A phenylalanine set in a helix marked the site on this target, a bacterial protein of the iron-containing redox enzyme family. The binder was a nanobody. Every structure and outcome below reflected a computed view of the interface, not a laboratory measurement.

Target sequence: MTVMHATPVSIRREEIEKMASSVFRHEALRNDFYERWTTRSLPAEEVRVFAVEYLTRTIRTSEMVALSVVNTADRAARTECVKNLFSEYGGGDPEKVHLTLLENFLADLLGRVSGYSVTIDELYHESPLPSTLAFSSGQRALFTSADQRVVQGALLAQEWLAYSMMVRLYEGFRNYKSYYSSEEEFHEHCEYFYVHIGEAEKEHRIQAVESAAHVCTDPTDLARVQVGFDGFLDLTVEYWRGVEARMRAAGGLEFRAHANAVPAARAR

Starting nanobody: QLQLVESGGGLVQAGGSLRLSCTASGSTFVMGWFRQGPGKEREFVAVIVISLDETYYVDSVKGRFTISRDNAKNTLYLQMNSLKSEDTAVYYCAAIESIKNVSVYWGKGTRVTVSS

Modelled complex:
Amino acid sequence: MTVMHATPVSIRREEIEKMASSVFRHEALRNDFYERWTTRSLPAEEVRVFAVEYLTRTIRTSEMVALSVVNTADRAARTECVKNLFSEYGGGDPEKVHLTLLENFLADLLGRVSGYSVTIDELYHESPLPSTLAFSSGQRALFTSADQRVVQGALLAQEWLAYSMMVRLYEGFRNYKSYYSSEEEFHEHCEYFYVHIGEAEKEHRIQAVESAAHVCTDPTDLARVQVGFDGFLDLTVEYWRGVEARMRAAGGLEFRAHANAVPAARAR
Amino acid sequence: QLQLVESGGGLVQAGGSLRLSCTASGSTFVMGWFRQGPGKEREFVAVIVISLDETYYVDSVKGRFTISRDNAKNTLYLQMNSLKSEDTAVYYCAAIESIKNVSVYWGKGTRVTVSS
Repeated sequence: MTVMHATPVSIRREEIEKMASSVFRHEALRNDFYERWTTRSLPAEEVRVFAVEYLTRTIRTSEMVALSVVNTADRAARTECVKNLFSEYGGGDPEKVHLTLLENFLADLLGRVSGYSVTIDELYHESPLPSTLAFSSGQRALFTSADQRVVQGALLAQEWLAYSMMVRLYEGFRNYKSYYSSEEEFHEHCEYFYVHIGEAEKEHRIQAVESAAHVCTDPTDLARVQVGFDGFLDLTVEYWRGVEARMRAAGGLEFRAHANAVPAARAR
Repeated sequence: QLQLVESGGGLVQAGGSLRLSCTASGSTFVMGWFRQGPGKEREFVAVIVISLDETYYVDSVKGRFTISRDNAKNTLYLQMNSLKSEDTAVYYCAAIESIKNVSVYWGKGTRVTVSS
């Protein structure tokens, strides 16, 4: 007689991990923005679009994890969400706060490419794209869903996408080595990427799989997790399409503007 | 900015008890305790989600440690019983101020040494 008394946790994890790994083939990571970003260094106008839109997208990540804590009633799943939240934003090293690293990276890169000193306040005061604002409101809707399975699907997508996004963004950042006086100086400014690739990569993804597995016991639950997962990825696709389109337009405008006008960025 | 002040650390014999306190200067969404042992990374110990009045613990302290809060005093407690040498660490109070302004605030830590 086969034992039929428990939902095999290893099977739940396996199905969730299969879903999560689909991000690697998804348009959220395979699109024209990444092609543009990784092919060569970009002019100041395009880098500015990236800096503004990426800052705006990324600043809400911790809020989404905080919302997952509130909106995930399963105690085991919520425990993993709490661990994720503290790990994401201060995981035992206050000097390595992820937002501070992001801000320093963006201001430094844009300043070097522009030839002007750039402050982080300058980036916060620029108007983001409608597609970036739609991403922000859409992700909030997913993370405030009354269905904790949808919440967990969105979190799964967010955490698994983040690692690959960091790898792709780092790949393109390497095209900017000539703005740094040495290999050592360049690597000092890679800390934002190293922290997200080396320190947090495995823990956050494992925690997201564990939390989703706790709310997923049958194919109906799995389908609801999939809704949240796909919803987050679809928002991400539209986000990158908007960024790339503005970068293309800015590059054309920068070409004409370079002939007739002032630099796109100014230090305050 | 939210400030956190811990107290209650000290030297205690294995099997003994200590109570740690942490006073917050303002409102909090989540408060908890983390610890860093010699040569180890900082690790999660216990947390209370304030809006839900619910507590969560790492497995190694369940049944021995109790987290609680005095809302009137804006003070978080960690009652540590049946202490083991493995509990020797610097204990840090941590808090997240709100859902909208997620920033992790840390206290300076309080040292707990469990002697055998």

Residues were numbered sequentially along each chain, not by an antibody scheme. The target's phenylalanine, Phe86, began surrounded by the binder's Val30, Phe34, Ala94, Ile96 and Val104. The target also offered a nonpolar stretch around Ala66, Leu67 and Val70, and two arginines, Arg75 and Arg78, which met binder residues 54 to 56. Each trial was built on, and compared with, the best design up to that point, called the reference.

## Trial 1: V49S and T55D

Against the target, the V49S and T55D variant was predicted to perform far worse than the starting design. Val49 had grazed the target's Val69 and Val82, and the backbone of Thr55 had hydrogen-bonded to target Arg75. The variant could not be placed reliably, so its contacts offered no explanation, and it was dropped.

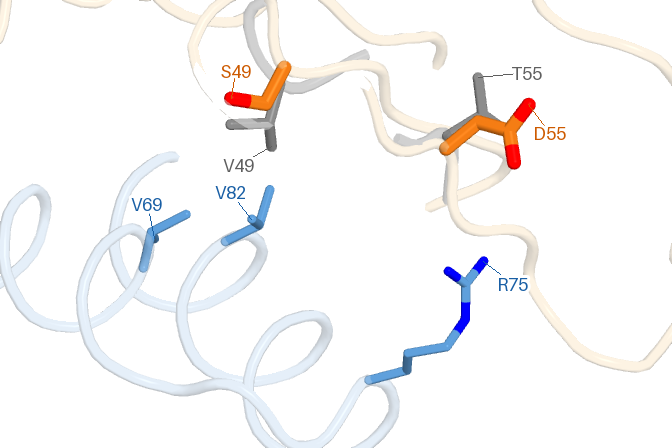
V49S and T55D near Val69, Arg75 and Val82, with old side chains in gray, new ones in orange and target residues in blue. Only one of the repeated predictions is pictured each time, with dashes for its possible hydrogen bonds; some don't hold up in repeat predictions, and the text doesn't count them.

## Trial 2: K100D and S103Y

In silico, K100D with S103Y improved affinity, and this variant became the reference. Lys100 had brushed target Glu63, while Asp100 brushed both that residue and target Arg60. Neither serine nor tyrosine at binder position 103 held a consistent contact. Such faint interactions did not explain the gain.

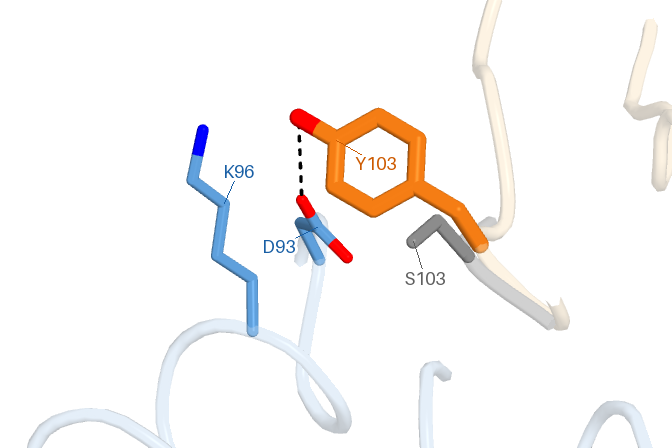
S103Y, shown with target Asp93 and Lys96.

## Trial 3: E54R and I96L

The E54R and I96L variant showed far poorer predicted binding. Glu54 had formed salt bridges with target Arg75 and Arg78, and Ile96 had rested against target Leu85 and Phe86. No dependable binding arrangement emerged afterwards. A positive charge facing two arginines was plausibly repelled, although I96L may also have contributed.

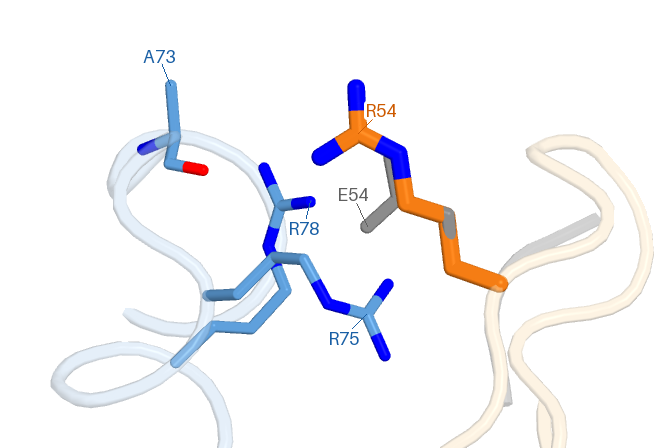
E54R laid onto the earlier design's pose, with target Ala73, Arg75 and Arg78.

## Trial 4: E54D and V102G

The expectation for E54D with V102G was weaker binding. The shorter Asp54 kept the salt bridge to target Arg75 but lost the one to Arg78. Val102 had packed against target Ser62 and Tyr89, whereas glycine only skimmed Ser62. Either the reduced reach of the acid or the missing side chain at 102 could have been responsible.

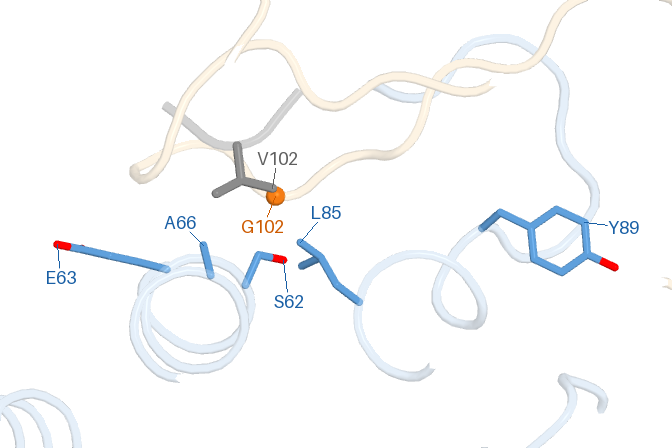
V102G among target Ser62, Glu63, Ala66, Leu85 and Tyr89.

## Trial 5: F29I and Y103Q

For F29I with Y103Q, the computed call was far worse. Phe29 had lain against target Val70, while the binder's Tyr103 had no regular partner, and the variant found no convincing position on the target. Both substitutions removed an aromatic ring, and the pairing left open which loss mattered.

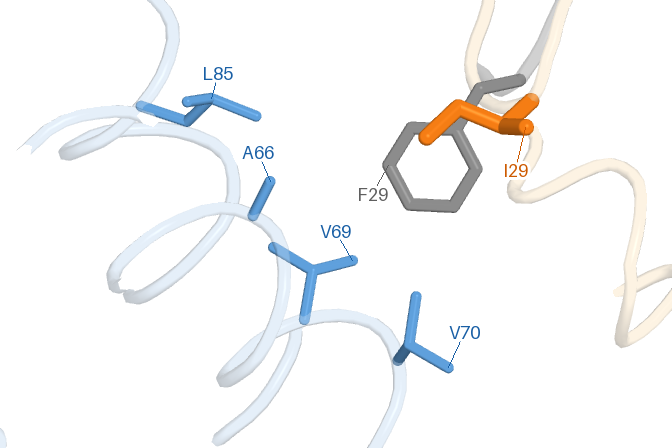
F29I beside target Ala66, Val69, Val70 and Leu85.

## Trial 6: V49I and V102P

The V49I and V102P variant was predicted to outperform the reference, and replaced it. Val49 had scarcely reached target Val69 and Val82; isoleucine, one carbon larger, packed against Val69 and Arg78. Pro102 kept the contact with target Ser62 and exchanged Tyr89 for Glu63 and Ala66. Fuller packing, or proline's stiffening of the loop, may have helped.

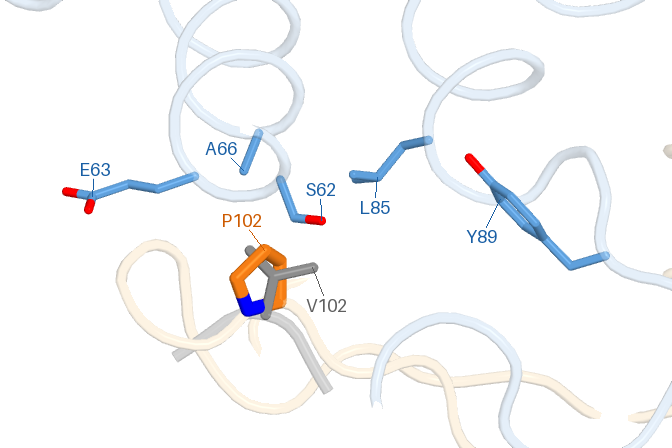
V102P among target Ser62, Glu63, Ala66, Leu85 and Tyr89.

## Trial 7: A95G and I96L

With A95G and I96L, modelled affinity declined. Gly95 lost alanine's light touch on target Phe86, and Leu96 kept target Leu85 but no longer met Phe86. Leucine has the same atoms as isoleucine but branches farther from the backbone, so the two fill space differently. Thinner coverage of the target's ring was a likely cause.

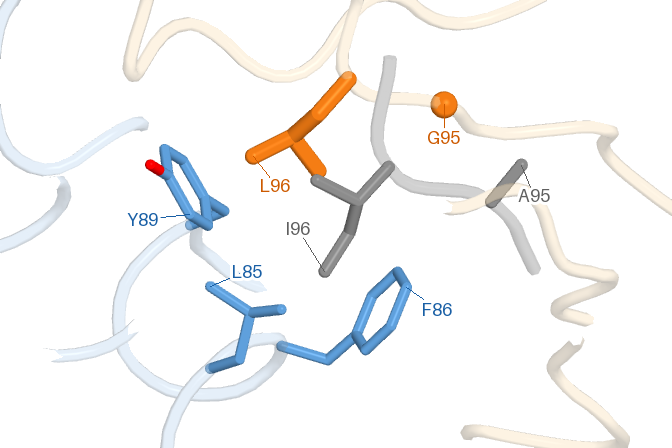
A95G and I96L beside target Leu85, Phe86 and Tyr89.

## Trial 8: V30L and A94V

The V30L and A94V variant showed poorer computed binding. Both binder positions leaned on target Phe86 before and after, so no lost contact explained the result. Enlarging two side chains beside the same ring may have crowded it.

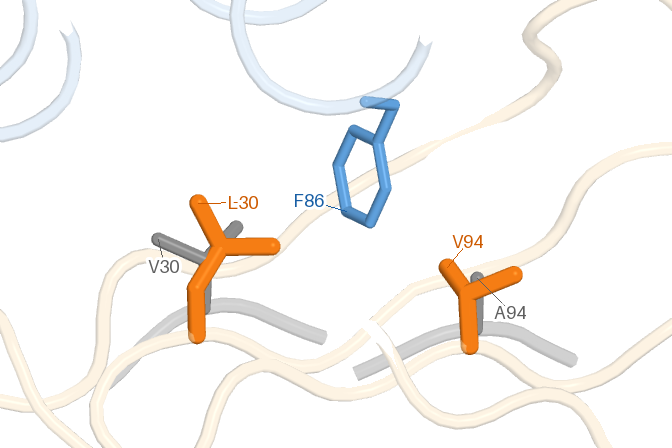
V30L and A94V around target Phe86.

## Trial 9: V30L and V104P

V30L with V104P was expected to strengthen binding, and the pair entered the reference. Again both positions stayed against target Phe86, so any benefit presumably lay in fit or loop shape. Since V30L was common to this trial and the previous one, the companion substitution decided between the two outcomes, though the effect of leucine alone remained unknown.

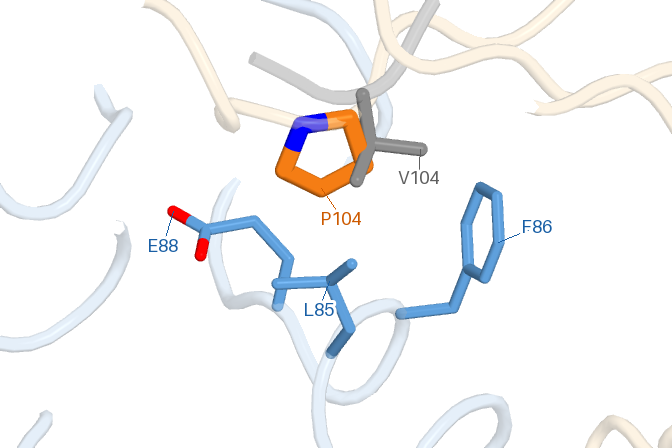
V104P beside target Leu85, Phe86 and Glu88.

## Trial 10: I96L and P102H

Against the target, the I96L and P102H variant performed far worse in prediction, and the nanobody moved. Residue 96 left target Leu85 and Phe86 for Tyr89. Where Pro102 had met target Ser62 and Glu63, histidine packed against target Ile59 and Leu99 and hydrogen-bonded to the Ile59 backbone. New contacts formed elsewhere, but the binder's Pro104 also came off Phe86, and the gains apparently did not repay uncovering that ring.

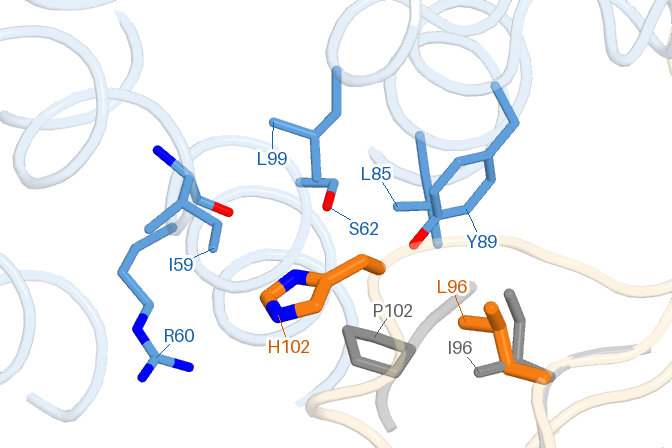
P102H and I96L with the old binder laid onto the new pose, near target Ile59, Ser62, Leu85, Tyr89 and Leu99.

## Trial 11: L30W and P104R

In silico, the affinity of the L30W and P104R variant fell steeply. Leu30 and Pro104 had both pressed against target Phe86, and no trustworthy complex was obtained with their replacements. Tryptophan and arginine were probably too bulky together for the space around the ring, and arginine also brought charge to a nonpolar contact.

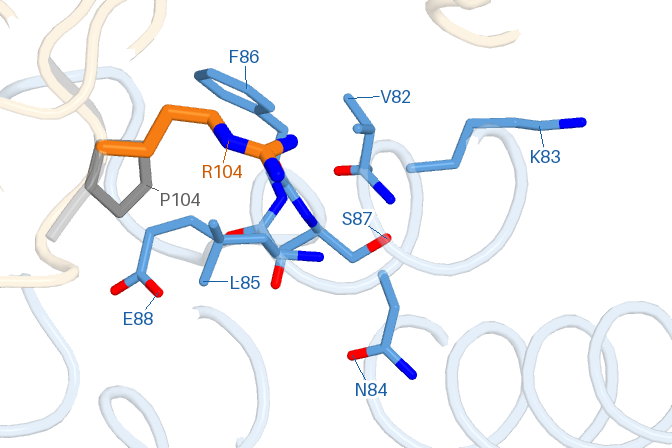
P104R laid onto the earlier design's pose, with the target segment from Val82 to Glu88.

## Trial 12: Y56R and Y103R

For Y56R with Y103R, the predicted verdict was much worse. Tyr56 had packed against target Arg75 and Arg78 and hydrogen-bonded to the latter. Arg56 still met Arg75 and bonded to its backbone, but set like charges close together. Tyr103, which by now lay against target Ser62 and Leu99, gave way to an arginine with no lasting contact. The binder shifted, and its Thr55 lost the backbone bond to Arg75. Both repulsion and lost packing were plausible causes.

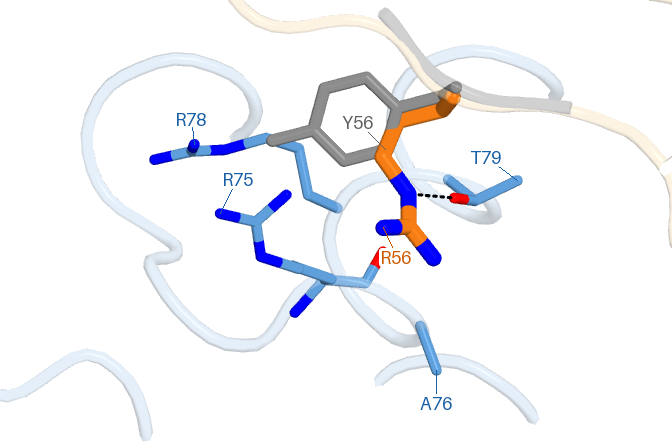
Y56R beside target Arg75, Ala76, Arg78 and Thr79.

## Trial 13: D100E and P104L

The D100E and P104L variant showed far weaker modelled binding. Residue 100 remained peripheral, now grazing target Arg60 as well as Glu63, while Leu104 kept target Phe86 and added Tyr89. The nanobody settled differently, gaining a salt bridge to target Arg75 and a backbone hydrogen bond to Tyr89, but its Phe44 and Val47 lifted off target Thr79, Lys83 and Val82. That distant loss seemed to outweigh the gains.

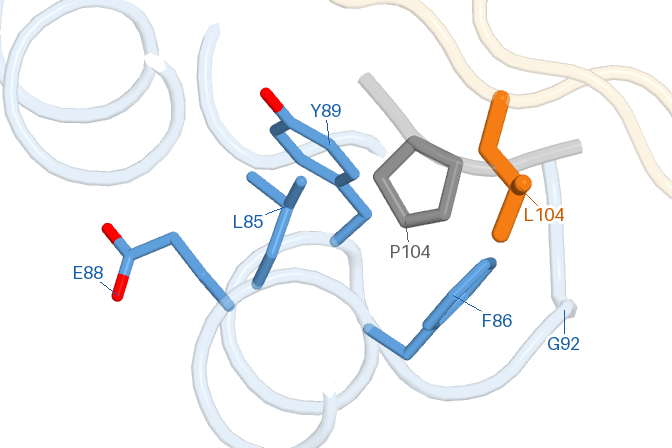
P104L among target Leu85, Phe86, Glu88, Tyr89 and Gly92.

## Trial 14: P102R and P104K

P102R with P104K was expected to weaken binding greatly. Residue 102 traded target Ser62 and Glu63 for target Leu99. Lys104 lost proline's contact with target Phe86, instead lying against Leu85 and Tyr89 and forming a salt bridge with Glu88. The new ion pair apparently could not compensate for replacing two compact, rigid residues with long, flexible ones.

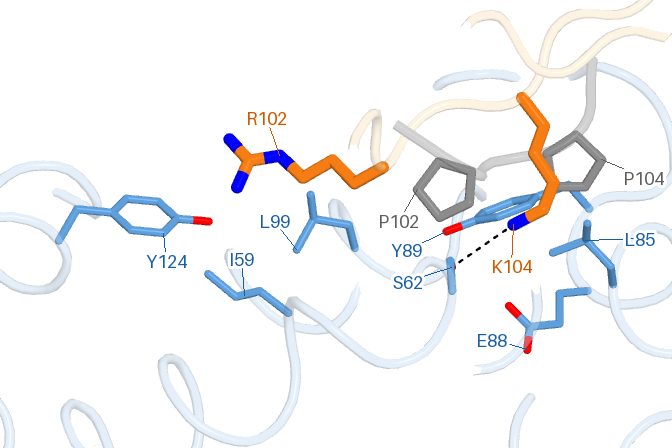
P102R and P104K with target Ser62, Leu85, Glu88, Tyr89 and Leu99.

## Trial 15: Y103S and P104V

For Y103S with P104V, both returns to starting residues, the computed call was worse. Ser103 hydrogen-bonded to target Glu95 in place of tyrosine's packing against target Ser62 and Leu99. Val104 kept target Phe86 and added Tyr89. The result supported keeping tyrosine and proline together, without separating their contributions.

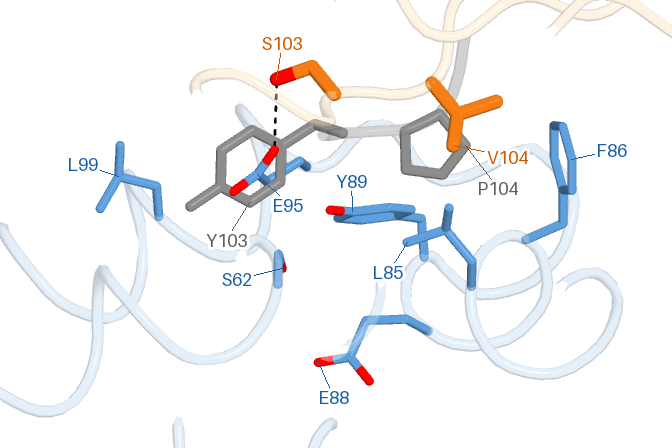
Y103S and P104V with target Ser62, Phe86, Tyr89, Glu95 and Leu99.

## Trial 16: V47F and D100K

The V47F and D100K variant was predicted to perform about on par with the reference, which was retained. Phe47 kept valine's contact with target Val82 and added Thr79, and the binder's Leu30 also reached Val82. Residue 100 only brushed target Glu63, whichever charge it carried. Both positions appeared tolerant, unless opposing effects had cancelled.

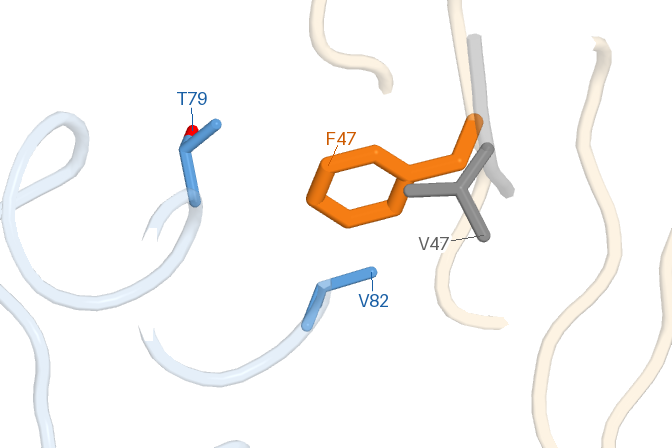
V47F beside target Thr79 and Val82.

## Trial 17: L52W and Y56T

With L52W and Y56T, computed affinity fell below that of the reference. Leu52 had hardly met target Arg78, whereas tryptophan lay against target Val70. Thr56 touched target Thr79 but lost tyrosine's packing against both arginines and its hydrogen bond to Arg78. That loss may have dominated, even though the binder's Phe44 gained target Val82 and its Glu54 gained a salt bridge to Arg75.

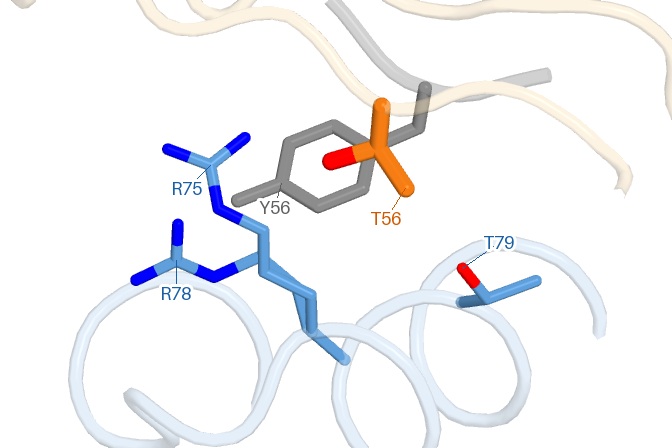
Y56T beside target Arg75, Arg78 and Thr79.

## What the target wanted

The best design came from trial 9 and carried V30L, V49I, K100D, V102P, S103Y and V104P. It was predicted to bind far better than the start, and its interface was modelled with confidence.

Final nanobody: QLQLVESGGGLVQAGGSLRLSCTASGSTFLMGWFRQGPGKEREFVAVIIISLDETYYVDSVKGRFTISRDNAKNTLYLQMNSLKSEDTAVYYCAAIESIDNPYPYWGKGTRVTVSS

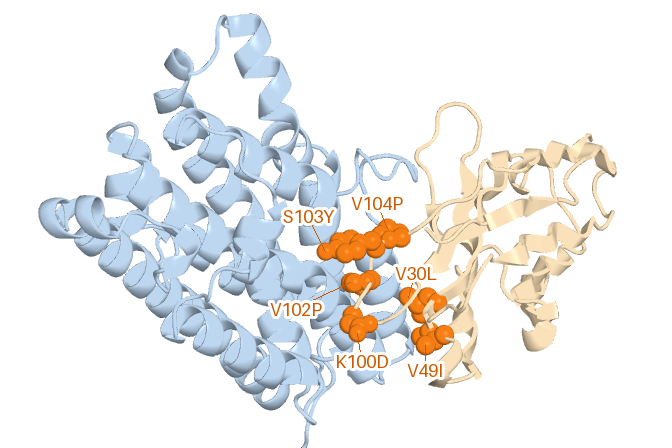
The final complex, with the target in pale blue, the binder in pale orange and the side chains that differ from the start as orange spheres.

The predictions favored a close nonpolar enclosure for target Phe86, built from the binder's Leu30, Phe34, Ala94, Ile96, Pro104 and Trp106. Opposite target Arg75 and Arg78, they favored glutamate at 54, a backbone hydrogen bond from Thr55 and tyrosine at 56. Hydrophobic side chains at binder positions 29, 44, 47, 49 and 99 covered the neighboring helical surface. The binder's compact Pro102 and aromatic Tyr103 met the patch around target Ser62, while position 100 contributed little contact.

The predictions disfavored positive charge facing the target's arginines, long or charged replacements for the two prolines, and loss of the aromatic rings at binder positions 29, 56 and 103. Variants with tryptophan at 30, valine at 94 or leucine at 96 also lost ground. Because substitutions always came in pairs, each single-position preference remained an inference. Overall, preserving the fit around Phe86 and the arginines tended to count for more than adding contacts elsewhere.